Recognition of ubiquitin-like protein 5 by an antibody Fv

Ubiquitin-like protein 5 is a small eukaryotic protein with a ubiquitin fold. Its sequence is: MIEVVCNDRLGKKVRVKCNTDDTIGDLKKLIAAQTGTRWNKIVLKKWYTIFKDHISLGDYEIHDGMNLELYYQ

The site considered here is a largely polar face made of helices, neighbouring loops and a few strand residues. The binder is an antibody Fv, which starts as: VH: EVQLVQSGAEVKKPGESLKISCKGSGYNFAKYNLGWVRQMPGKGLEWMGDIVPGFSLLYYSEKFKVQVTISADKSISTAYLQWSSLKASDTAMYYCARLPLGSDGSFEYWGQGTLVTVSS VL: DIVMTQTPLSLSVTPGQPASISCRSSQSLLNILGNNDLHWYLQKPGQSPQLLIYEASNRYEGVPDRFSGSGSGTDFTLKISRVEAEDVGVYYCMQDYGIPLTFGQGTKVEIK

Here is the predicted structure of the unmutated complex.
């Protein structure tokens, strides 16, 4: 169980408890449940990497307390 | 293999209630969008809404939001489309489908369709 | 709502000849990942719809290479290089860029 912090363009933070074997798609669904948005319109980035839905958080080496950039398409 | 199996054809009268089902197998039912698509006789396809059962994410087309209820029972891997009071204009074929949404390994699958006929 | 407009609505084709179907969206379907959220389906008589082309130009698994998709933004085209009898049915474009998901009106393709 880790906590990921997703920061949107307006400075709002979405904190999500998840597991490293969850996929990016699973994380987007957790964010959508908190924000009332459609999960497939969510884009998560870090630096120059846009995270792909089918890859696990662990495979991207996403760790506890990590900040991700959150965009709504 | 992934399968979506829908309940059988229905013949109903206006004002009656109806709940039709779509049972998913061969995949993690809770993780993926399962949508409902209407096709009126001789007409095109209309997305009605979808649900991600494990996340309680529920999305409706505004056209259908007050006319139907979409739900799911994860314990039996079954989604539902439900009317409280049918109208003759609800006569249509209804499909459940896993449509291509996102890149999380979702593949397209469609149920066989449920024909609903509403007439006096 | 994103309106999807198909032309023509009906197409009668001599076997072995090419066919082309146009789909226009009321707004751009190009997402921030650089993909077009536009898909093509075929509904054969008496059958459920089946996916042919996803993200404007990618053939779905098992779809013959005589089907190709092109276009970006608001203007998209499905081409069948040589129409065969099994290609008869109604073709739909669909967008999942926005909510609600919307389909074009359909293009009925038949053999003359």
């Amino acid at each position: 169980m880790i906590e990921v912090v997703c920061n949107d363009r307006l400075g709002k933070k979405v904190r999500v408890k998840c597991n490293t074997d969850d996929t990016i798609g699973d994380l987007k669904k957790l964010i959508a449940a908190q924000t009332g948005t459609r999960w497939n319109k969510i884009v998560l980035k870090k630096w120059y990497t846009i995270f792909k839905d089918h890859i696990s958080l662990g495979d991207y080496e996403i760790h506890d307390g990590m900040n991700l950039e959150l965009y709504y398409q | 293999e992934v399968q979506l199996v829908q309940s059988g054809a229905e013949v109903k009268k206006p004002g009656e209630s109806l709940k039709i089902s779509c049972k998913g197998s061969g995949y993690n039912f809770a993780k993926y969008n399962l949508g409902w698509v209407r096709q009126m006789p001789g007409k095109g396809l209309e997305w009605m809404g979808d649900i991600v059962p494990g996340f309680s994410l529920l999305y409706y087309s505004e056209k259908f939001k007050v006319q139907v209820t979409i739900s799911a029972d994860k314990s039996i891997s079954t989604a539902y489309l439900q009317w409280s009071s049918l109208k003759a204009s609800d006569t249509a074929m209804y499909y459940c489908a896993r449509l291509p949404l996102g890149s999380d390994g979702s593949f397209e699958y469609w149920g066989q369709g449920t024909l609903v006929t509403v007439s006096s | 709502d994103i309106v999807m407009t198909q032309t023509p609505l009906s197409l009668s084709v001599t076997p072995g000849q090419p066919a082309s179907i146009s789909c226009r969206s009321s707004q751009s379907l190009l997402n921030i990942l650089g993909n077009n959220d536009l898909h093509w389906y075929l509904q054969k008589p008496g059958q459920s719809p089946q996916l042919l082309i996803y993200e404007a130009s990618n053939r779905y698994e098992g779809v013959p290479d005589r089907f190709s998709g092109s276009g970006s933004g608001t203007d998209f085209t499905l081409k069948i290089s040589r129409v065969e009898a099994e290609d008869v049915g109604v073709y739909y474009c669909m967008q999942d860029y926005g909510i609600p998901l919307t389909f074009g009106q359909g293009t009925k393709v038949e053999i003359k």

All structures and outcomes described here are computed predictions, and none has been measured. Binder residues carry H: for the heavy chain or L: for the light chain and are numbered sequentially along each, without an antibody numbering scheme. Unprefixed residues belong to the target.

In the starting complex, H:F55 and H:L57 cover the helix bearing D26, K29, L30, A32 and A33, while H:Y59 lies along T37 and R38. Salt bridges join H:K31 to D26, H:D104 to K29, H:D50 to R38 and L:D37 to K41. Each mutant is made from, and compared with, the best design so far, called the current lead.

Mutant 1. The modelled complex suggests that combining H:N33D, H:S106A and L:I99L loosens binding relative to the starting design. H:D33 keeps the hydrogen bond to W39, L:L99 still rests against R38, and H:106 has no persistent contact before or after. H:D104 loses its contact with D53, but these small differences do not clearly explain the result.

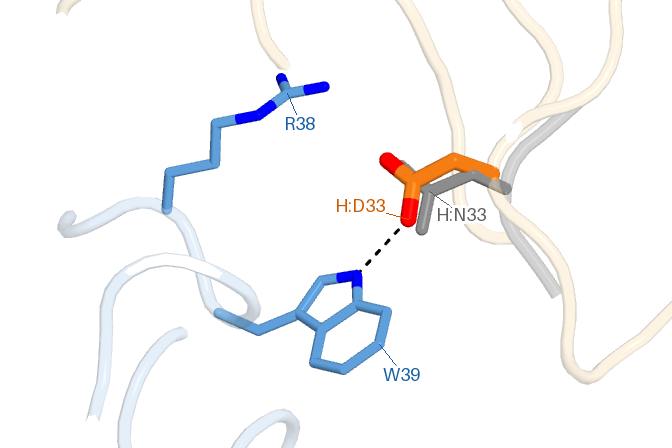
H:N33D beside R38 and W39, with the old side chain in gray, the new one in orange and target residues in blue. In every panel, a dashed line is a polar contact in that particular model; the text follows the consensus of the predictions, so the two can differ.

Mutant 2. The predicted outcome of H:L101Y is a gain in binding. The leucine, in CDR-H3, only grazes R38, W39 and N40. Tyrosine hydrogen-bonds to T23 and D26 and lies against H54. Nearby, H:S103 gains contact with N40 while H:D104 leaves D53. An aromatic ring with a polar tip probably suits this polar patch better than a purely aliphatic side chain. This mutant becomes the current lead.

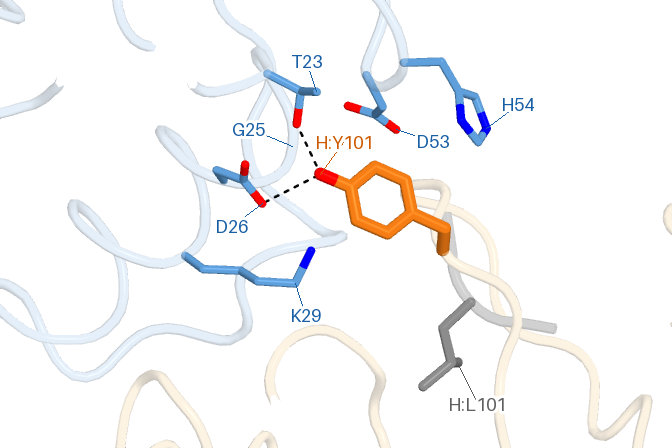
H:L101Y near T23, D26, K29 and H54, with the old binder laid onto the new pose.

Mutant 3. After H:Y59H, computed binding is worse than that of the current lead. The CDR-H2 tyrosine hydrogen-bonds to the backbone of T37 and W39 and leans on T37 and R38, whereas histidine retains only the R38 contact. H:Y101 also loses its hold on T23, D26 and H54, so in this background the cost may extend beyond the mutated loop.

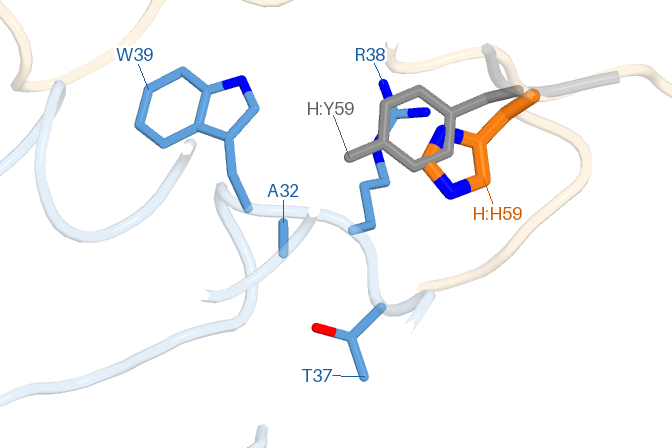
H:Y59H beside T37, R38 and W39.

Mutant 4. H:L57V is predicted to be affinity-reducing. The CDR-H2 leucine spans K29, A32, A33 and W39, but valine reaches only A33. Being a carbon shorter, it probably leaves this nonpolar patch poorly covered, and a new contact between L:L101 and R38 does not make up the difference.

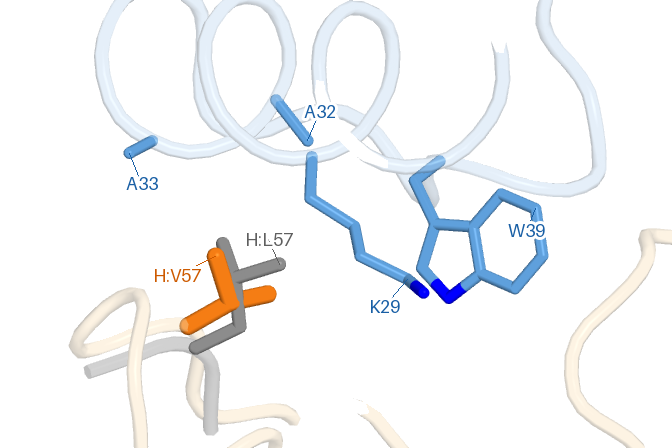
H:L57V with K29, A32, A33 and W39.

Mutant 5. Together, H:Y59H, H:D104S and L:N31E amount to a predicted setback. Histidine stays against T37 and R38 but lacks tyrosine's hydrogen bonds to the backbone. H:D104 has no lasting contact in the current lead, and serine merely brushes N40. In CDR-L1, L:E31 keeps the Q73 contact and adds a salt bridge to K41. L:D96 also pairs with K41, while L:I32 leaves Q73. The added charge pairing apparently fails to offset the other changes.

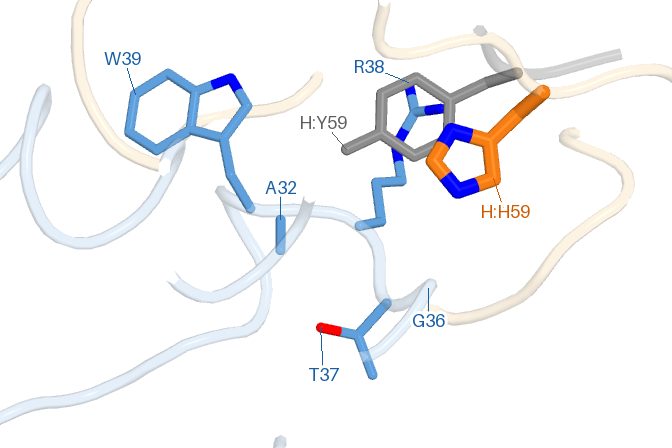
H:Y59H near G36, T37, R38 and W39.

Mutant 6. Once H:D50Y, H:Y101T and L:Y97T are introduced, the Fv is expected to be a far weaker binder. It can no longer be placed reliably on the target, so its new contacts are unknown. Previously, H:D50 pairs with R38, H:Y101 engages T23, D26 and H54, and L:Y97 has a backbone hydrogen bond with K41. Losing the carboxylate and the reach of H:Y101 could both matter.

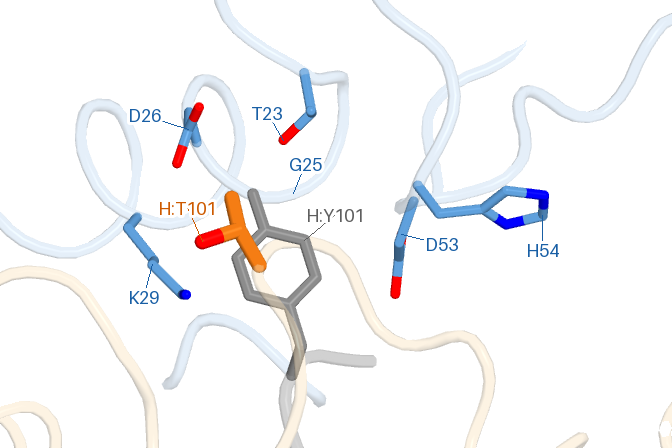
H:Y101T near T23, D26, K29 and H54.

Mutant 7. Modelling suggests that H:V52W, H:S103F and L:I32L greatly loosen binding. In the current lead, H:V52 touches K29, H:S103 sits against W39 and N40 while hydrogen-bonding to D53, and L:I32 meets V43 and Q73. The mutant yields no dependable complex. Crowding by aromatic rings in place of small side chains is plausible, but no individual mutation can be blamed.

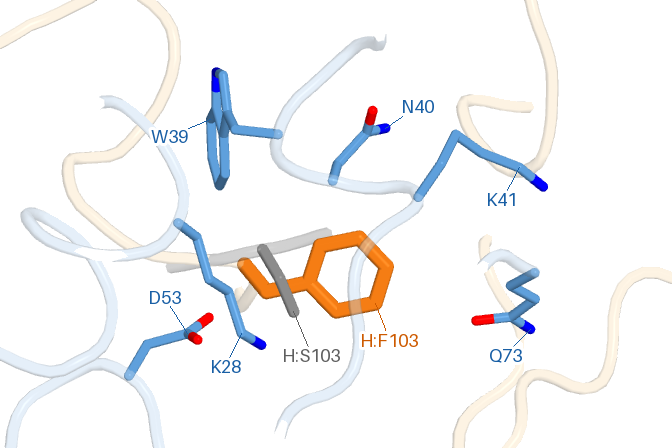
H:S103F among W39, N40, K41 and D53.

Mutant 8. The computed outcome of H:F55L, H:Y101E and H:S103M is a large loss of binding. The geometry is too uncertain to read new contacts. The mutations remove the ring that covers D26, K29 and L30, the tyrosine that reaches T23 and D26, and the hydroxyl that bonds to D53. Glutamate might also be repelled by D26 and D53.

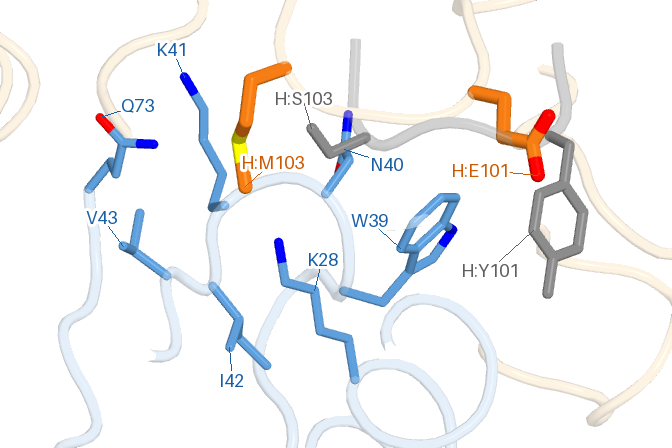
H:S103M and H:Y101E with K28, W39, N40 and K41.

Mutant 9. With H:D50E, predicted binding is worse than that of the current lead. Glutamate preserves the salt bridge from CDR-H2 to R38. In addition, H:N33 gains contact with W39 and a hydrogen bond to N40, and L:L101 meets R38. The contacts do not explain the loss, though the longer acid may fit less comfortably.

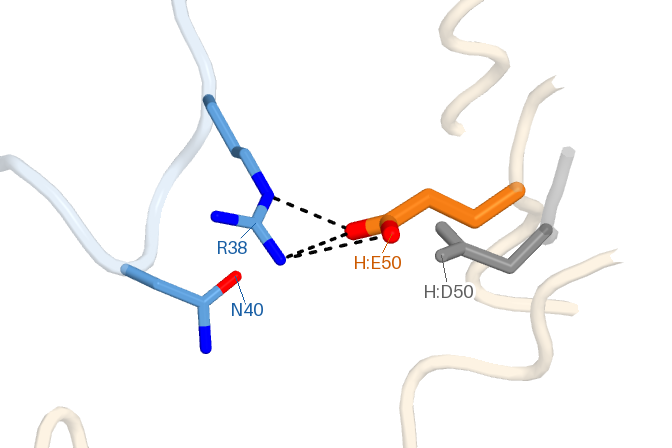
H:D50E beside R38 and N40.

Mutant 10. The combination of H:Y101L, L:I99N and L:P100S is predicted to be roughly affinity-neutral. Leucine gives up T23, D26 and H54 for N40, H:S103 leaves N40, and H:Y59 loses its bond to the W39 backbone. In CDR-L3, L:N99 stays against R38 and adds a backbone hydrogen bond with it, while L:100 remains without steady contact. Since tyrosine outperforms leucine in mutant 2, the light-chain mutations may compensate. The current lead is retained.

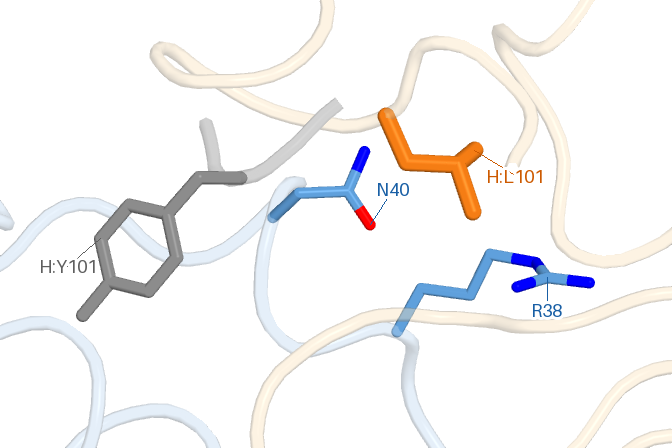
H:Y101L near R38 and N40, with the old binder laid onto the new pose.

Mutant 11. H:D50L alone amounts to a major predicted setback. Leucine resembles aspartate in shape but cannot form its salt bridge with R38, and no trustworthy bound arrangement emerges. Read alongside mutant 9, this suggests that the negative charge matters most here, with side-chain length refining the fit.

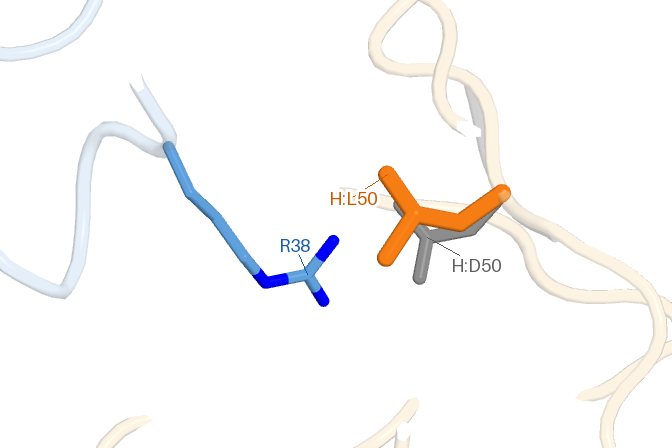
H:D50L beside R38, with the mutant laid onto the earlier design's pose.

Mutant 12. Once H:L57V, H:S103R and L:G98I are introduced, the Fv becomes a weaker binder in the model. Valine again reaches only A33. H:R103 keeps a backbone bond with D53 but loses serine's side-chain bond and its W39 contact. It bonds to the N40 backbone and lies against K41, bringing like charges together. L:98 has no steady contact either way, although L:D96 gains a salt bridge to K41 and L:Y97 engages Q73. Valine is already unfavourable alone, and repulsion may add to the cost.

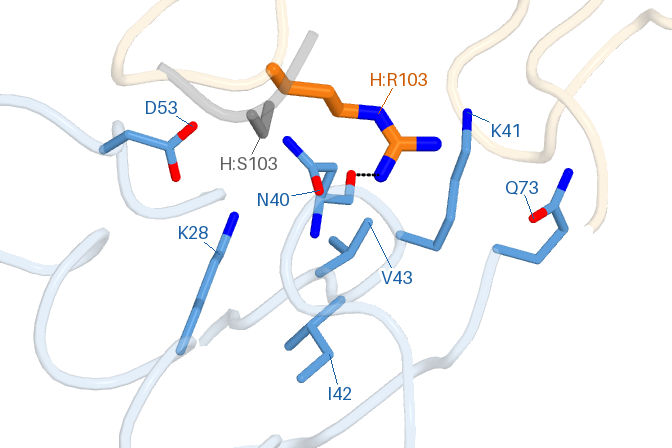
H:S103R among N40, K41, D53 and Q73.

Mutant 13. The modelled complex suggests that H:K31H, H:Y101L and H:G102D loosen binding. In CDR-H1, histidine keeps the backbone bond with K29 but replaces the D26 salt bridge with a hydrogen bond. Leucine forfeits tyrosine's contacts and only skims K29, W39 and D53. Where glycine makes glancing contacts, H:D102 presses against D53, another acid. Each change could plausibly contribute.

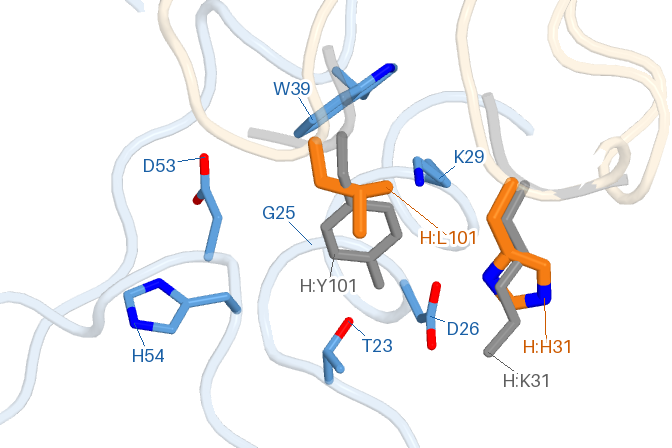
H:Y101L and H:K31H near T23, D26, K29, D53 and H54.

Mutant 14. The predicted outcome of H:Y59H, H:P100T and L:N31E is a gain in binding. Histidine trades tyrosine's bonds to the backbone for a hydrogen bond to R38, and L:E31 adds a salt bridge to K41 while staying against Q73. H:T100 lightly touches N40, whereas proline has no steady contact. H:Y101 shifts its hydrogen bonding from T23 and D26 to K29, and H:N33 bonds to N40 as H:S103 leaves it. Mutant 5 differs only in carrying H:D104S instead of H:P100T, so replacing proline may let CDR-H3 settle more favourably, though keeping H:D104 could also matter. All three mutations pass into the current lead.

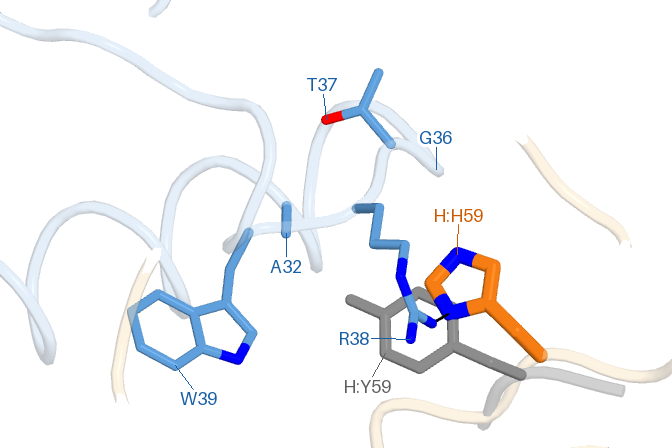
H:Y59H with A32, G36, T37, R38 and W39.

Mutant 15. After H:S106A, L:Y97F and L:L101F, computed binding is better than that of the current lead. H:106 still lacks a steady contact, and L:97 only brushes K41 with either ring. At L:101, phenylalanine rests against R38, which leucine scarcely reaches. Aromatic rings pair well with arginine, making this a likely source of the gain, although the mutation is not tested alone. All three are kept.

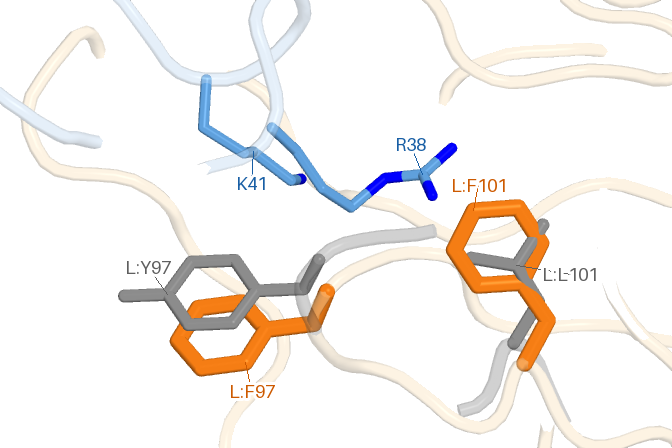
L:L101F and L:Y97F beside R38 and K41.

Mutant 15 is the best design overall and is predicted to bind far better than the start, with a confidently modelled interface. It carries H:Y59H, H:P100T, H:L101Y, H:S106A, L:N31E, L:Y97F and L:L101F. Its sequence is: VH: EVQLVQSGAEVKKPGESLKISCKGSGYNFAKYNLGWVRQMPGKGLEWMGDIVPGFSLLHYSEKFKVQVTISADKSISTAYLQWSSLKASDTAMYYCARLTYGSDGAFEYWGQGTLVTVSS VL: DIVMTQTPLSLSVTPGQPASISCRSSQSLLEILGNNDLHWYLQKPGQSPQLLIYEASNRYEGVPDRFSGSGSGTDFTLKISRVEAEDVGVYYCMQDFGIPFTFGQGTKVEIK

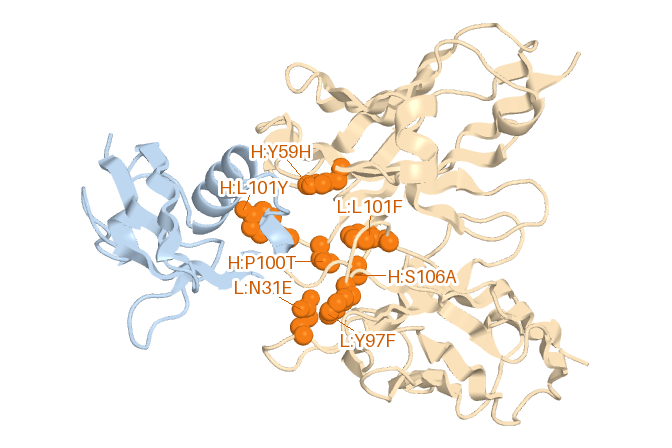
The whole final complex, with the target in pale blue, the binder in pale orange and side chains that differ from the start as orange spheres.

The predictions favour a binder that surrounds this target's basic residues with acids and rings. R38 calls for aspartate at H:50, accompanied in the final design by H:H59, L:I99 and L:F101. K41 is met by the acidic cluster of L:E31, L:D37 and L:D96. Along the helix, the favoured arrangement is a hydrophobic cover of H:V52, H:F55 and H:L57, with H:K31 opposite D26. Tyrosine at H:101 supplies both packing and hydrogen bonding, while H:N33 bonds to W39 and N40, and H:G102 adds a backbone bond with N40.

The same predictions argue against removing or lengthening the acid at H:50, shortening H:L57, or introducing histidine at H:59 on its own. More tentatively, because the evidence comes from combined mutations, they disfavour bulky side chains at H:52 and H:103, a positive charge beside K41 and an added acid beside D53.